Nanobody mutants against a bacterial pyridoxal phosphate homeostasis protein

The target is a bacterial pyridoxal phosphate homeostasis protein. The site on it combines acidic loops, neighboring helices and a strand surface bearing histidines and aliphatic side chains. All structures and binding effects described here are computed, and none has been measured.

Target sequence: MVDIATNLQRVRERIAAAAERVGRDPAEVTLVAVTKTHPPEVIRAAYELGLRHFGENRVEEAAGKVGELPEDITWHMVGHLQSRKAAPAVDLFDIVHSVDRVKLARRLDRFCAARDRTMPVLLEVNVSGEASKYGFPIADRDTLEAAIAEILTLPHVRIEGLMTMAPIVADPEDARPVFRGLRELRDALATRFPQVEWRHLSMGMTDDFEVAIEEGATIVRIGRAIFGPRGTR

Starting nanobody: EVQLVESGGGLVQPGGSLTLSCAASGSTHIIRAMAWYRQAPGKKRELVAGIRTVGFPSYMDSVKGRFTISRDNAKNSVYLQMNSLRAEDTAVYYCAAIVIGYPLRQYWGQGTLVTVSS

Predicted structure:
């Protein structure tokens, strides 16, 4: 049995130390506990230790969990979201990190309009080219900016920042240029689109979140360091 | 803008029953769940029971089998039936409306006192 309490304490200490190394308040960093493959009882144990932010990669898996868990959990969609699953995603998630195309944003807008709600979104950017096949390519700034301009016409979707996936590296310092690149992109986009509140940089996972925090991450997405290897029960 | 009005608190003997009610008004269409929290003296406010627009009611472990939450959608109201009350249930009970959005936002009632005493 994994000792989630000890693991979570250790993760929180590492977050605090990383933030303090660069003069940031640790409260600026939101810990999203990634719960893919874990059943509701494991998630409830984490909730009773004070966690209120949980992330899921797949809509169908989340649909089996959300209704069994406390109502004051904030649910993050952190995995690739197929356009055909936008309707159930709007019903289950409070924020979507993985918007990487206008078609998805338009579908989220449509289903949010039908429900009289607005969906906060982060735009997923592919910084490295080798970490993921998803995300707006950072090298194609014109396409990204055109997509942002189009998404800004959608009244039920609200851009609140950026997300990226870093490549798996042996030394977490090798991921630093990816995180810095996302932060610098956010700063440039804030100049070009000042009507957007660029609140969030969602970057950093189990093996590299300290480096991501040092480069300005506001959301880290941590699974294995809290729950151990992907769970079966 | 959501307003919540609670009622039904009072003094009751151990083993007794009370029903709390909470009526929501204002922008009720944005509510994704209604819940009861409680705060005993010197303790943090804790979630007791909740009910979503869709999905199952939820309960903290110590009240399962004794408390029942229900919702009247036509009246935008939620009820907490409290049975087999114990001294440990003594607290101020707060209705909360949990609204759609990020960060997660909650609107609170003023609270209603429940005292379980001989």

Residues are numbered sequentially along each chain, without an antibody scheme. At the start, the nanobody's three binding loops, CDR1 to CDR3, and part of its framework gather around target residues Val66 to Ile73, while its Tyr102 reaches the strands. Every mutation is in the nanobody, and each mutant is compared with the parent sequence, meaning the best design so far.

1. Problem: What follows from changing His29 to Asn in CDR1, Arg52 to Tyr in CDR2 and Ile98 to Asn in CDR3? Solution: Predicted affinity falls sharply, and the mutant cannot be placed reliably. In the parent sequence, His29 hydrogen-bonds to target Asp116, and Ile98 rests against target Glu71 and Asp72. Arg52 bonds to the target backbone at Val66, Leu69 and Pro70 and forms a salt bridge with Glu71. Tyrosine lacks arginine's charge and multiple donors, a plausible cost, though any of the three mutations may contribute.

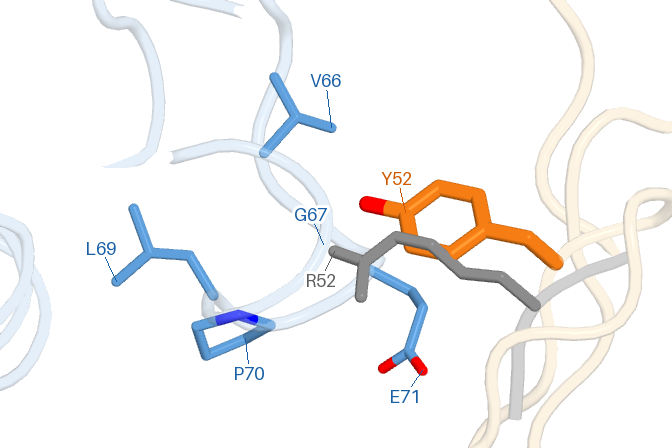
Arg52 to Tyr near target Val66, Gly67 and Leu69 to Glu71, with the old side chain gray, the new one orange and target residues blue. In every panel, a dashed line is a polar contact in that particular model; the text counts only contacts that most of the models share.

2. Problem: How does Ile30 to Ser in CDR1 fare? Solution: Computed binding goes down. Either side chain only grazes target Asp116, so the contacts do not explain the decline.

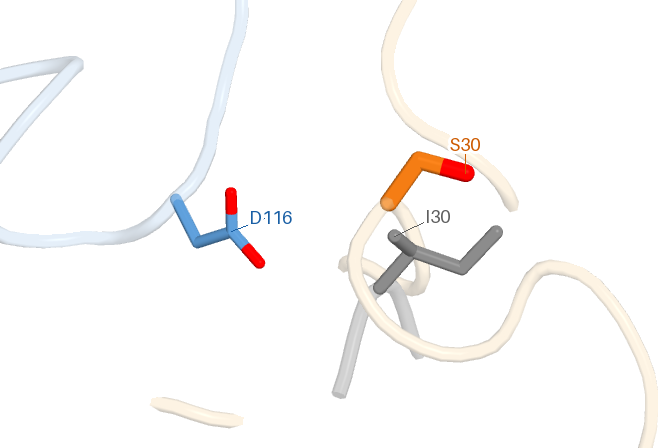
Ile30 to Ser beside target Asp116.

3. Problem: What is the effect of Gly50 to Arg in CDR2 with Gly101 to Asn in CDR3? Solution: The pair is predicted to diminish binding greatly, leaving no dependable binding geometry. Gly50 originally brushes target Glu71, and Gly101 target Asp94 and Arg117. Added side chains may crowd the interface or disfavor backbone shapes that glycine allows.

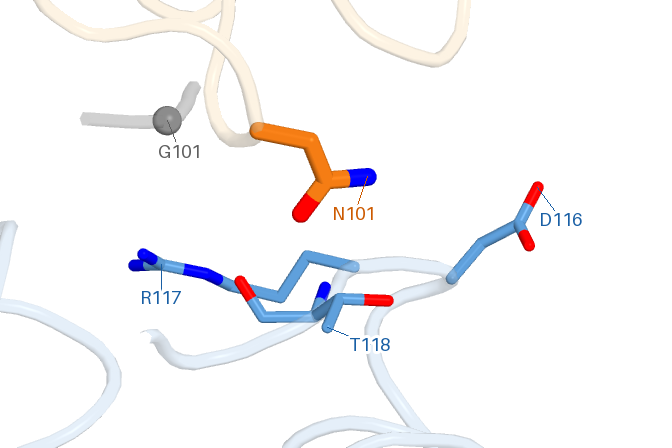
Gly101 to Asn, overlaid on the parent's pose, with target Asp116, Arg117 and Thr118.

4. Problem: What about Gly101 to Ala alone? Solution: Predicted binding is much weaker, and the placement is uncertain. Glycine's light contact with target Asp94 and Arg117 offers little to lose, so such sensitivity to one methyl group suggests that CDR3 needs glycine's backbone freedom here.

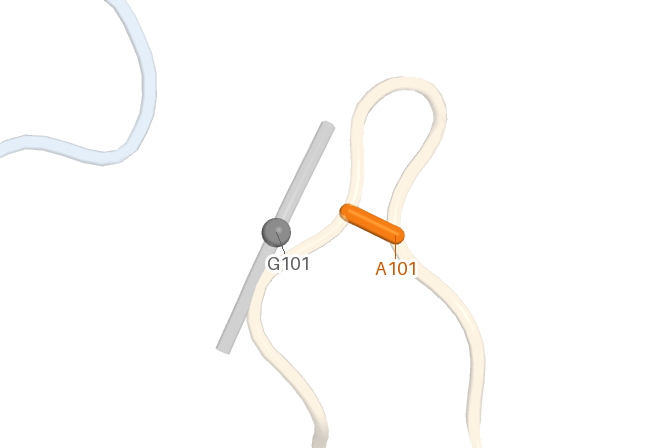
Gly101 to Ala, with no target residue near enough to draw.

5. Problem: How does a mutant with His29 to Met and Arg52 to Met compare? Solution: Computed binding drops steeply, and no trustworthy complex emerges. Methionine is long but cannot replace histidine's hydrogen bond to target Asp116 or arginine's bonds to the target backbone and Glu71. Polar contacts probably matter at one or both positions.

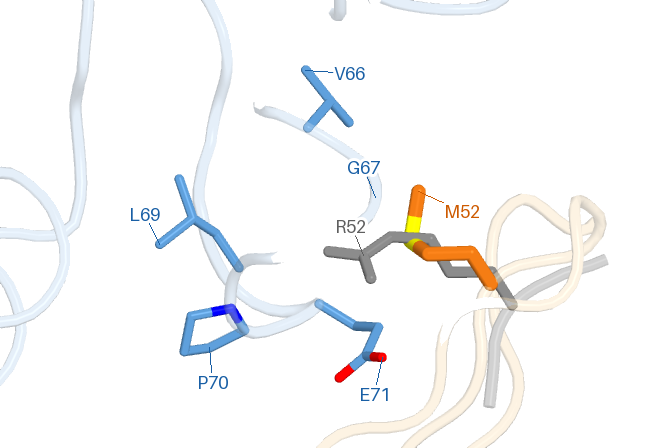
Arg52 to Met with target Val66, Gly67 and Leu69 to Glu71.

6. Problem: What does Tyr59 to Gln, at the end of CDR2, do? Solution: Predicted affinity rises sharply. Neither residue contacts the target steadily, but the neighboring nanobody Met60 now leans on target Tyr47. The benefit may be indirect, through the way this segment settles. This mutant becomes the parent sequence.

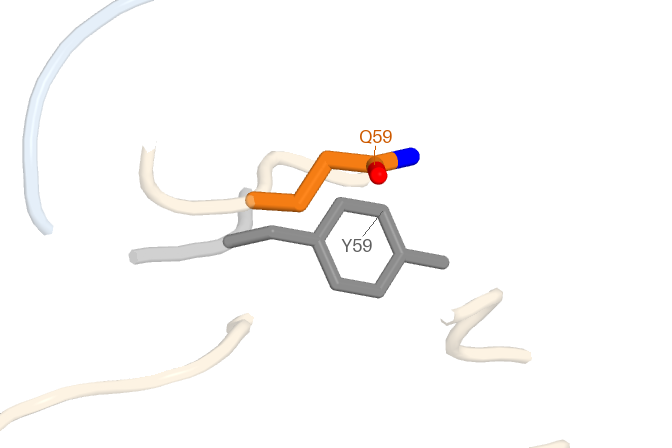
Tyr59 to Gln, with no target residue near enough to draw.

7. Problem: What happens with Pro57 to Thr in CDR2, plus Tyr102 to Ile and Leu104 to Ser in CDR3? Solution: Predicted binding is far weaker. Tyr102 covers target His53, Thr74, His76, Ile95, Pro120 and His200, whereas isoleucine keeps only the histidines and adds target Thr30. Ser104 gives up leucine's packing against target Asp72, and Thr57 skims target Gly67 and Glu71. Other contacts rearrange, with Met60 leaving target Tyr47. Smaller CDR3 side chains probably cover the surface less well, although their effects are not isolated.

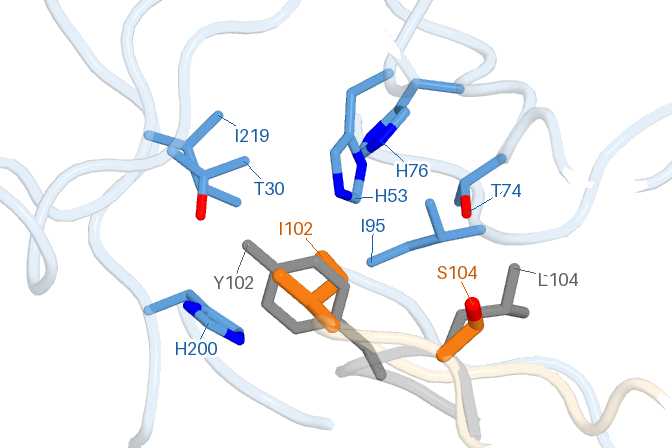
Tyr102 to Ile and Leu104 to Ser, with the parent overlaid on the new pose, near target His53, Thr74, His76 and His200.

8. Problem: How do Phe56 to Ser in CDR2 and Ile100 to Pro in CDR3 act together? Solution: They are predicted to boost binding. Proline keeps isoleucine's packing against target Arg117, while serine loses only a faint contact with target Gly67. Hydrogen bonds are gained from His29 to target Asp116, from Arg52 to the target Gly67 backbone, and from the Gly101 backbone to target Asp94. Proline may steady CDR3, but either mutation could be responsible. Both are carried forward.

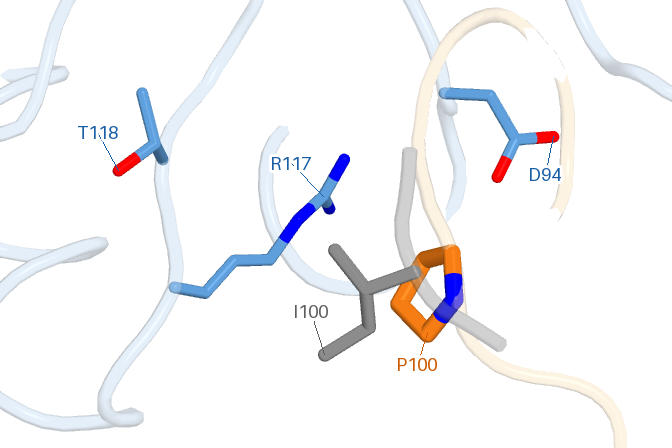
Ile100 to Pro with target Asp94, Arg117 and Thr118.

9. Problem: What comes of Tyr102 to Phe, which removes a hydroxyl? Solution: Predicted affinity is about the same. The ring keeps target His53, His76, Ile95 and His200, trading Thr74 and Pro120 for Thr30 and Ile219. The hydroxyl therefore seems dispensable. The parent sequence keeps tyrosine.

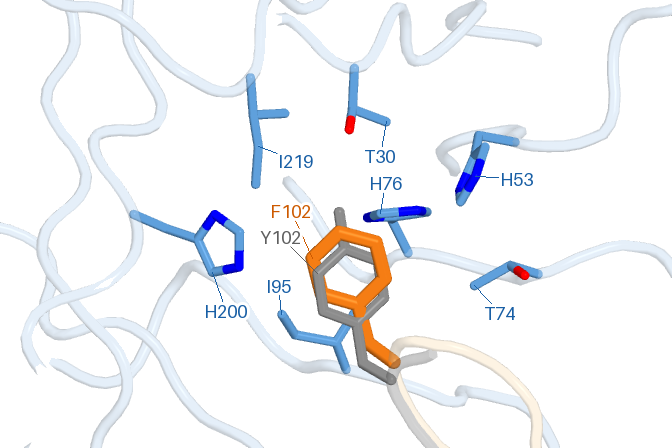
Tyr102 to Phe among target Thr30, His53, His76, Ile95, His200 and Ile219.

10. Problem: What results from Arg32 to Asn in CDR1, together with Tyr102 to Ile and Leu104 to Asp? Solution: Computed binding goes down a long way, and the nanobody shifts. Arg32's salt bridge to target Asp94 gives way to hydrogen bonds with Asp94 and Arg117. Ile102 still lies on the strands but misses target His53, and Arg52 loses bonds to the target backbone. Asp104 scarcely reaches target Asp72, against which leucine packed. Removing a positive charge and adding a negative one probably suits this acidic site poorly.

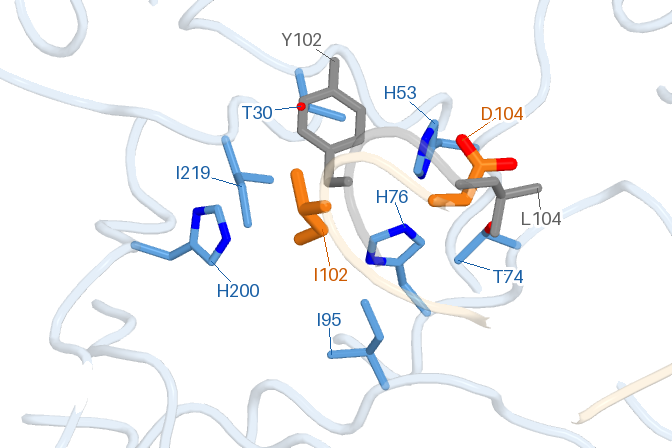
Tyr102 to Ile and Leu104 to Asp, with the parent overlaid on the new pose, near target His53, Thr74, His76 and Ile95.

11. Problem: How does the combination of Ile30 to Ser, Pro57 to Thr and Tyr102 to Phe fare? Solution: Predicted binding is stronger. Ser30 lightly meets target Arg115 and Asp116, Thr57 grazes target Gly67, Glu68 and Glu71, and Phe102 sits as in mutant 9. Ser56 gains packing and a hydrogen bond at target Gly67, and the Ser58 backbone bonds to target Glu71. Meanwhile, His29 and Gly101 lose hydrogen bonds, and Met60 leaves target Pro70. Since Phe102 alone is neutral and Ser30 is unfavorable in the starting sequence, Thr57 may be helping CDR2 settle, though it is never tested alone. All three enter the parent sequence.

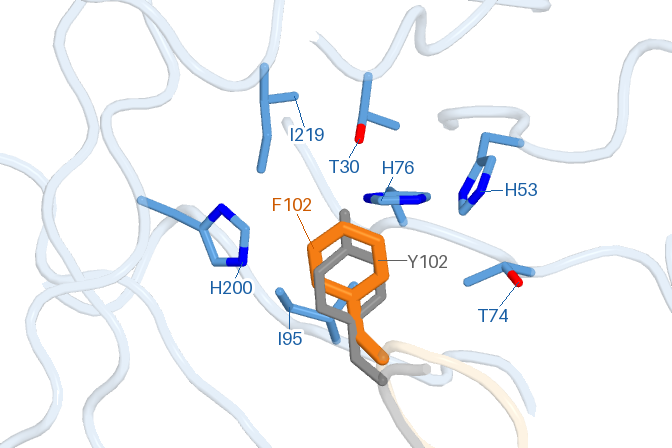
Tyr102 to Phe with target Thr30, His53, His76, Ile95, His200 and Ile219.

12. Problem: What does Ser58 to Leu in CDR2 do? Solution: Predicted affinity falls. Serine bonds to target Glu71 through both side chain and backbone, while leucine only packs against target Pro70 and Glu71. Packing also disappears between Ser56 and target Gly67, and between Ile98 and target Asp72. The extra nonpolar surface apparently cannot repay these losses.

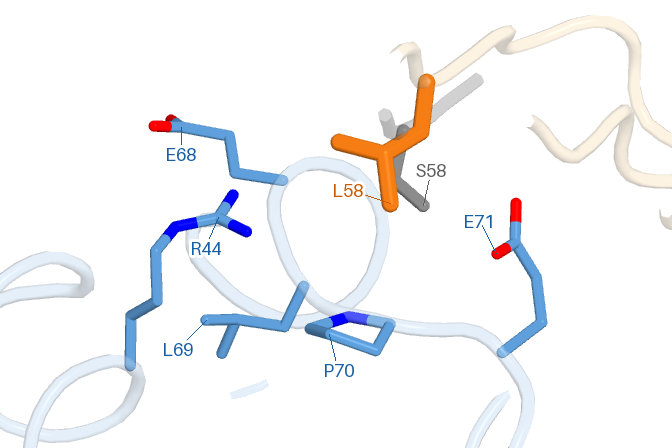
Ser58 to Leu with target Arg44 and Glu68 to Glu71.

13. Problem: What if CDR2 takes Arg52 to His, Ser56 to Leu and Ser58 to Gln? Solution: The set is predicted to diminish binding severely. Histidine makes only glancing contact with target Val66 and Asp91, probably being too short for arginine's bonds to the target backbone at Val66 and Leu69. Leu56 lies against target Gly67 without serine's hydrogen bond. Gln58 does bond to target Leu69 and Glu71, but framework Tyr37 loses its bond to target Asp72. The cost cannot be assigned to one mutation.

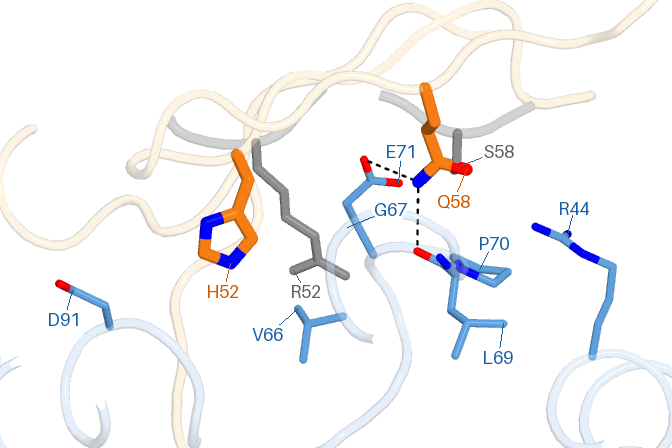
Ser58 to Gln and Arg52 to His near target Val66, Leu69, Glu71 and Asp91.

14. Problem: What is the effect of Arg32 to Glu? Solution: Computed binding goes down sharply. Arginine bonds to the target backbone at Glu71 and Ile73 and pairs with target Asp94, while glutamate holds no lasting contact. Ser56 and Ile98 lose contacts too. Glutamate cannot donate those hydrogen bonds and is probably repelled by the acidic surroundings.

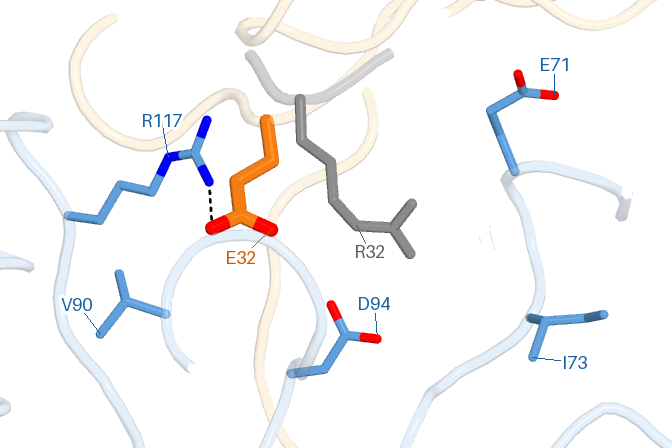
Arg32 to Glu with target Glu71, Ile73, Val90, Asp94 and Arg117.

15. Problem: How do Ser58 to Tyr and Ile98 to Phe fare together? Solution: Predicted binding is much weaker. Tyr58 exchanges serine's bonds to target Glu71 for packing along target Glu68 to Pro70, while Phe98 keeps isoleucine's partners, target Glu71 and Asp72. Arg52 and Ser56 each lose a bond to the target backbone, suggesting that the added bulk displaces CDR2.

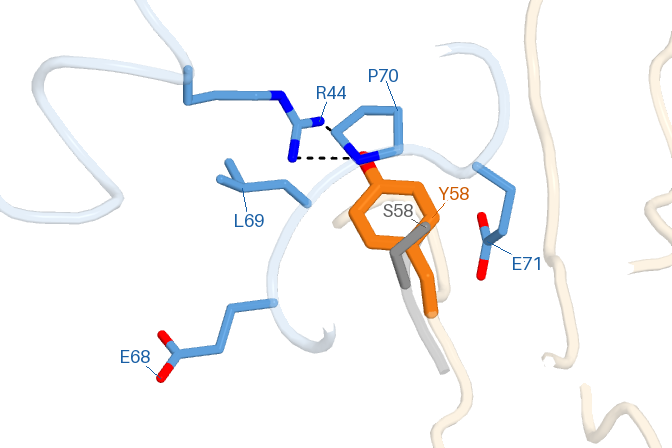
Ser58 to Tyr with target Arg44 and Glu68 to Glu71.

16. Problem: What follows from Ile51 to Ala in CDR2, with Ser58 to Tyr and Leu104 to Tyr? Solution: Predicted affinity falls greatly, and the complex is too uncertain for new contacts to be read. In the parent sequence, Ser58 bonds to target Glu71 and Leu104 fits against target Asp72, Thr74 and Asp94, so tyrosines may crowd either place. Ile51 hardly meets target Glu71 and may instead support the nanobody's fold.

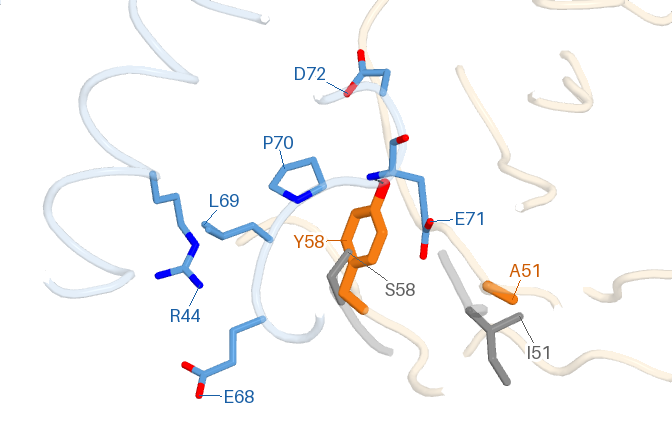
Ser58 to Tyr and Ile51 to Ala with target Arg44 and Glu68 to Asp72.

17. Problem: What happens with Ser56 to Asp, Ser58 to Asp and Leu104 to Pro? Solution: Computed binding drops heavily, with no reliable placement. The serines bond to target Gly67 and Glu71, and aspartates would bring negative charge close to target Glu68 and Glu71. Proline may also distort CDR3 and forfeit leucine's packing. These possible causes cannot be separated.

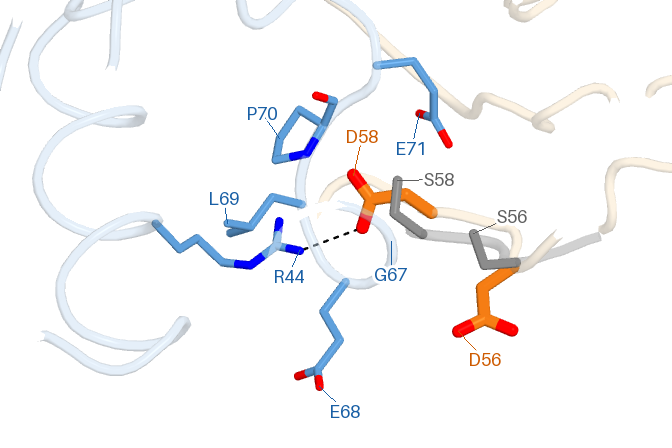
Ser58 to Asp and Ser56 to Asp with target Arg44 and Gly67 to Glu71.

The best design overall is mutant 11, with a confidently modelled interface and far stronger predicted binding than the start. It carries Ile30 to Ser, Phe56 to Ser, Pro57 to Thr, Tyr59 to Gln, Ile100 to Pro and Tyr102 to Phe.

Final sequence: EVQLVESGGGLVQPGGSLTLSCAASGSTHSIRAMAWYRQAPGKKRELVAGIRTVGSTSQMDSVKGRFTISRDNAKNSVYLQMNSLRAEDTAVYYCAAIVPGFPLRQYWGQGTLVTVSS

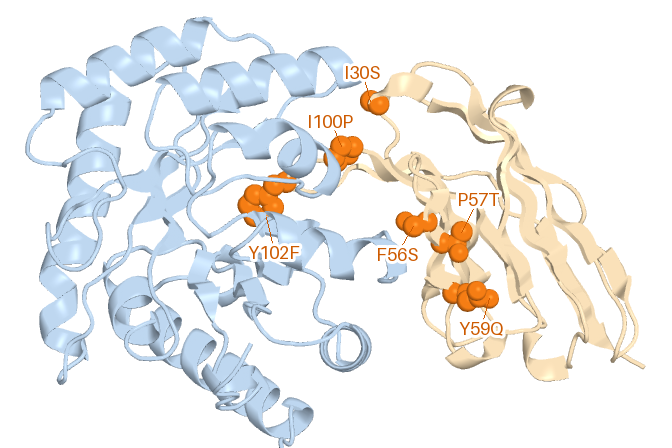
The whole final complex, with the target pale blue, the nanobody pale orange and side chains that differ from the start as orange spheres.

Against this target, the predictions favor hydrogen-bond donors facing the acidic loops and exposed backbone. Nanobody Arg32, paired with target Asp94, and a small Ser58, bonded to target Glu71, have support from single mutations. Arg52 and Ser56 bond to the target backbone between Val66 and Leu69, though their evidence comes from combined mutations. Framework Tyr37 and Leu47, never varied, meet target Asp72 and Pro70.

In CDR3, the predictions favor Gly101, an aromatic ring at 102 over the target's histidine-rich strands and, less certainly, aliphatic side chains at 98 and 104 beside target Asp72. Gln59 is favored despite making no steady contact, while Thr57 and Pro100 are supported only as parts of combinations. The changes to avoid, as computed, are acidic residues facing the acidic loops, loss of either interface arginine, bulk at 58 and a side chain at 101.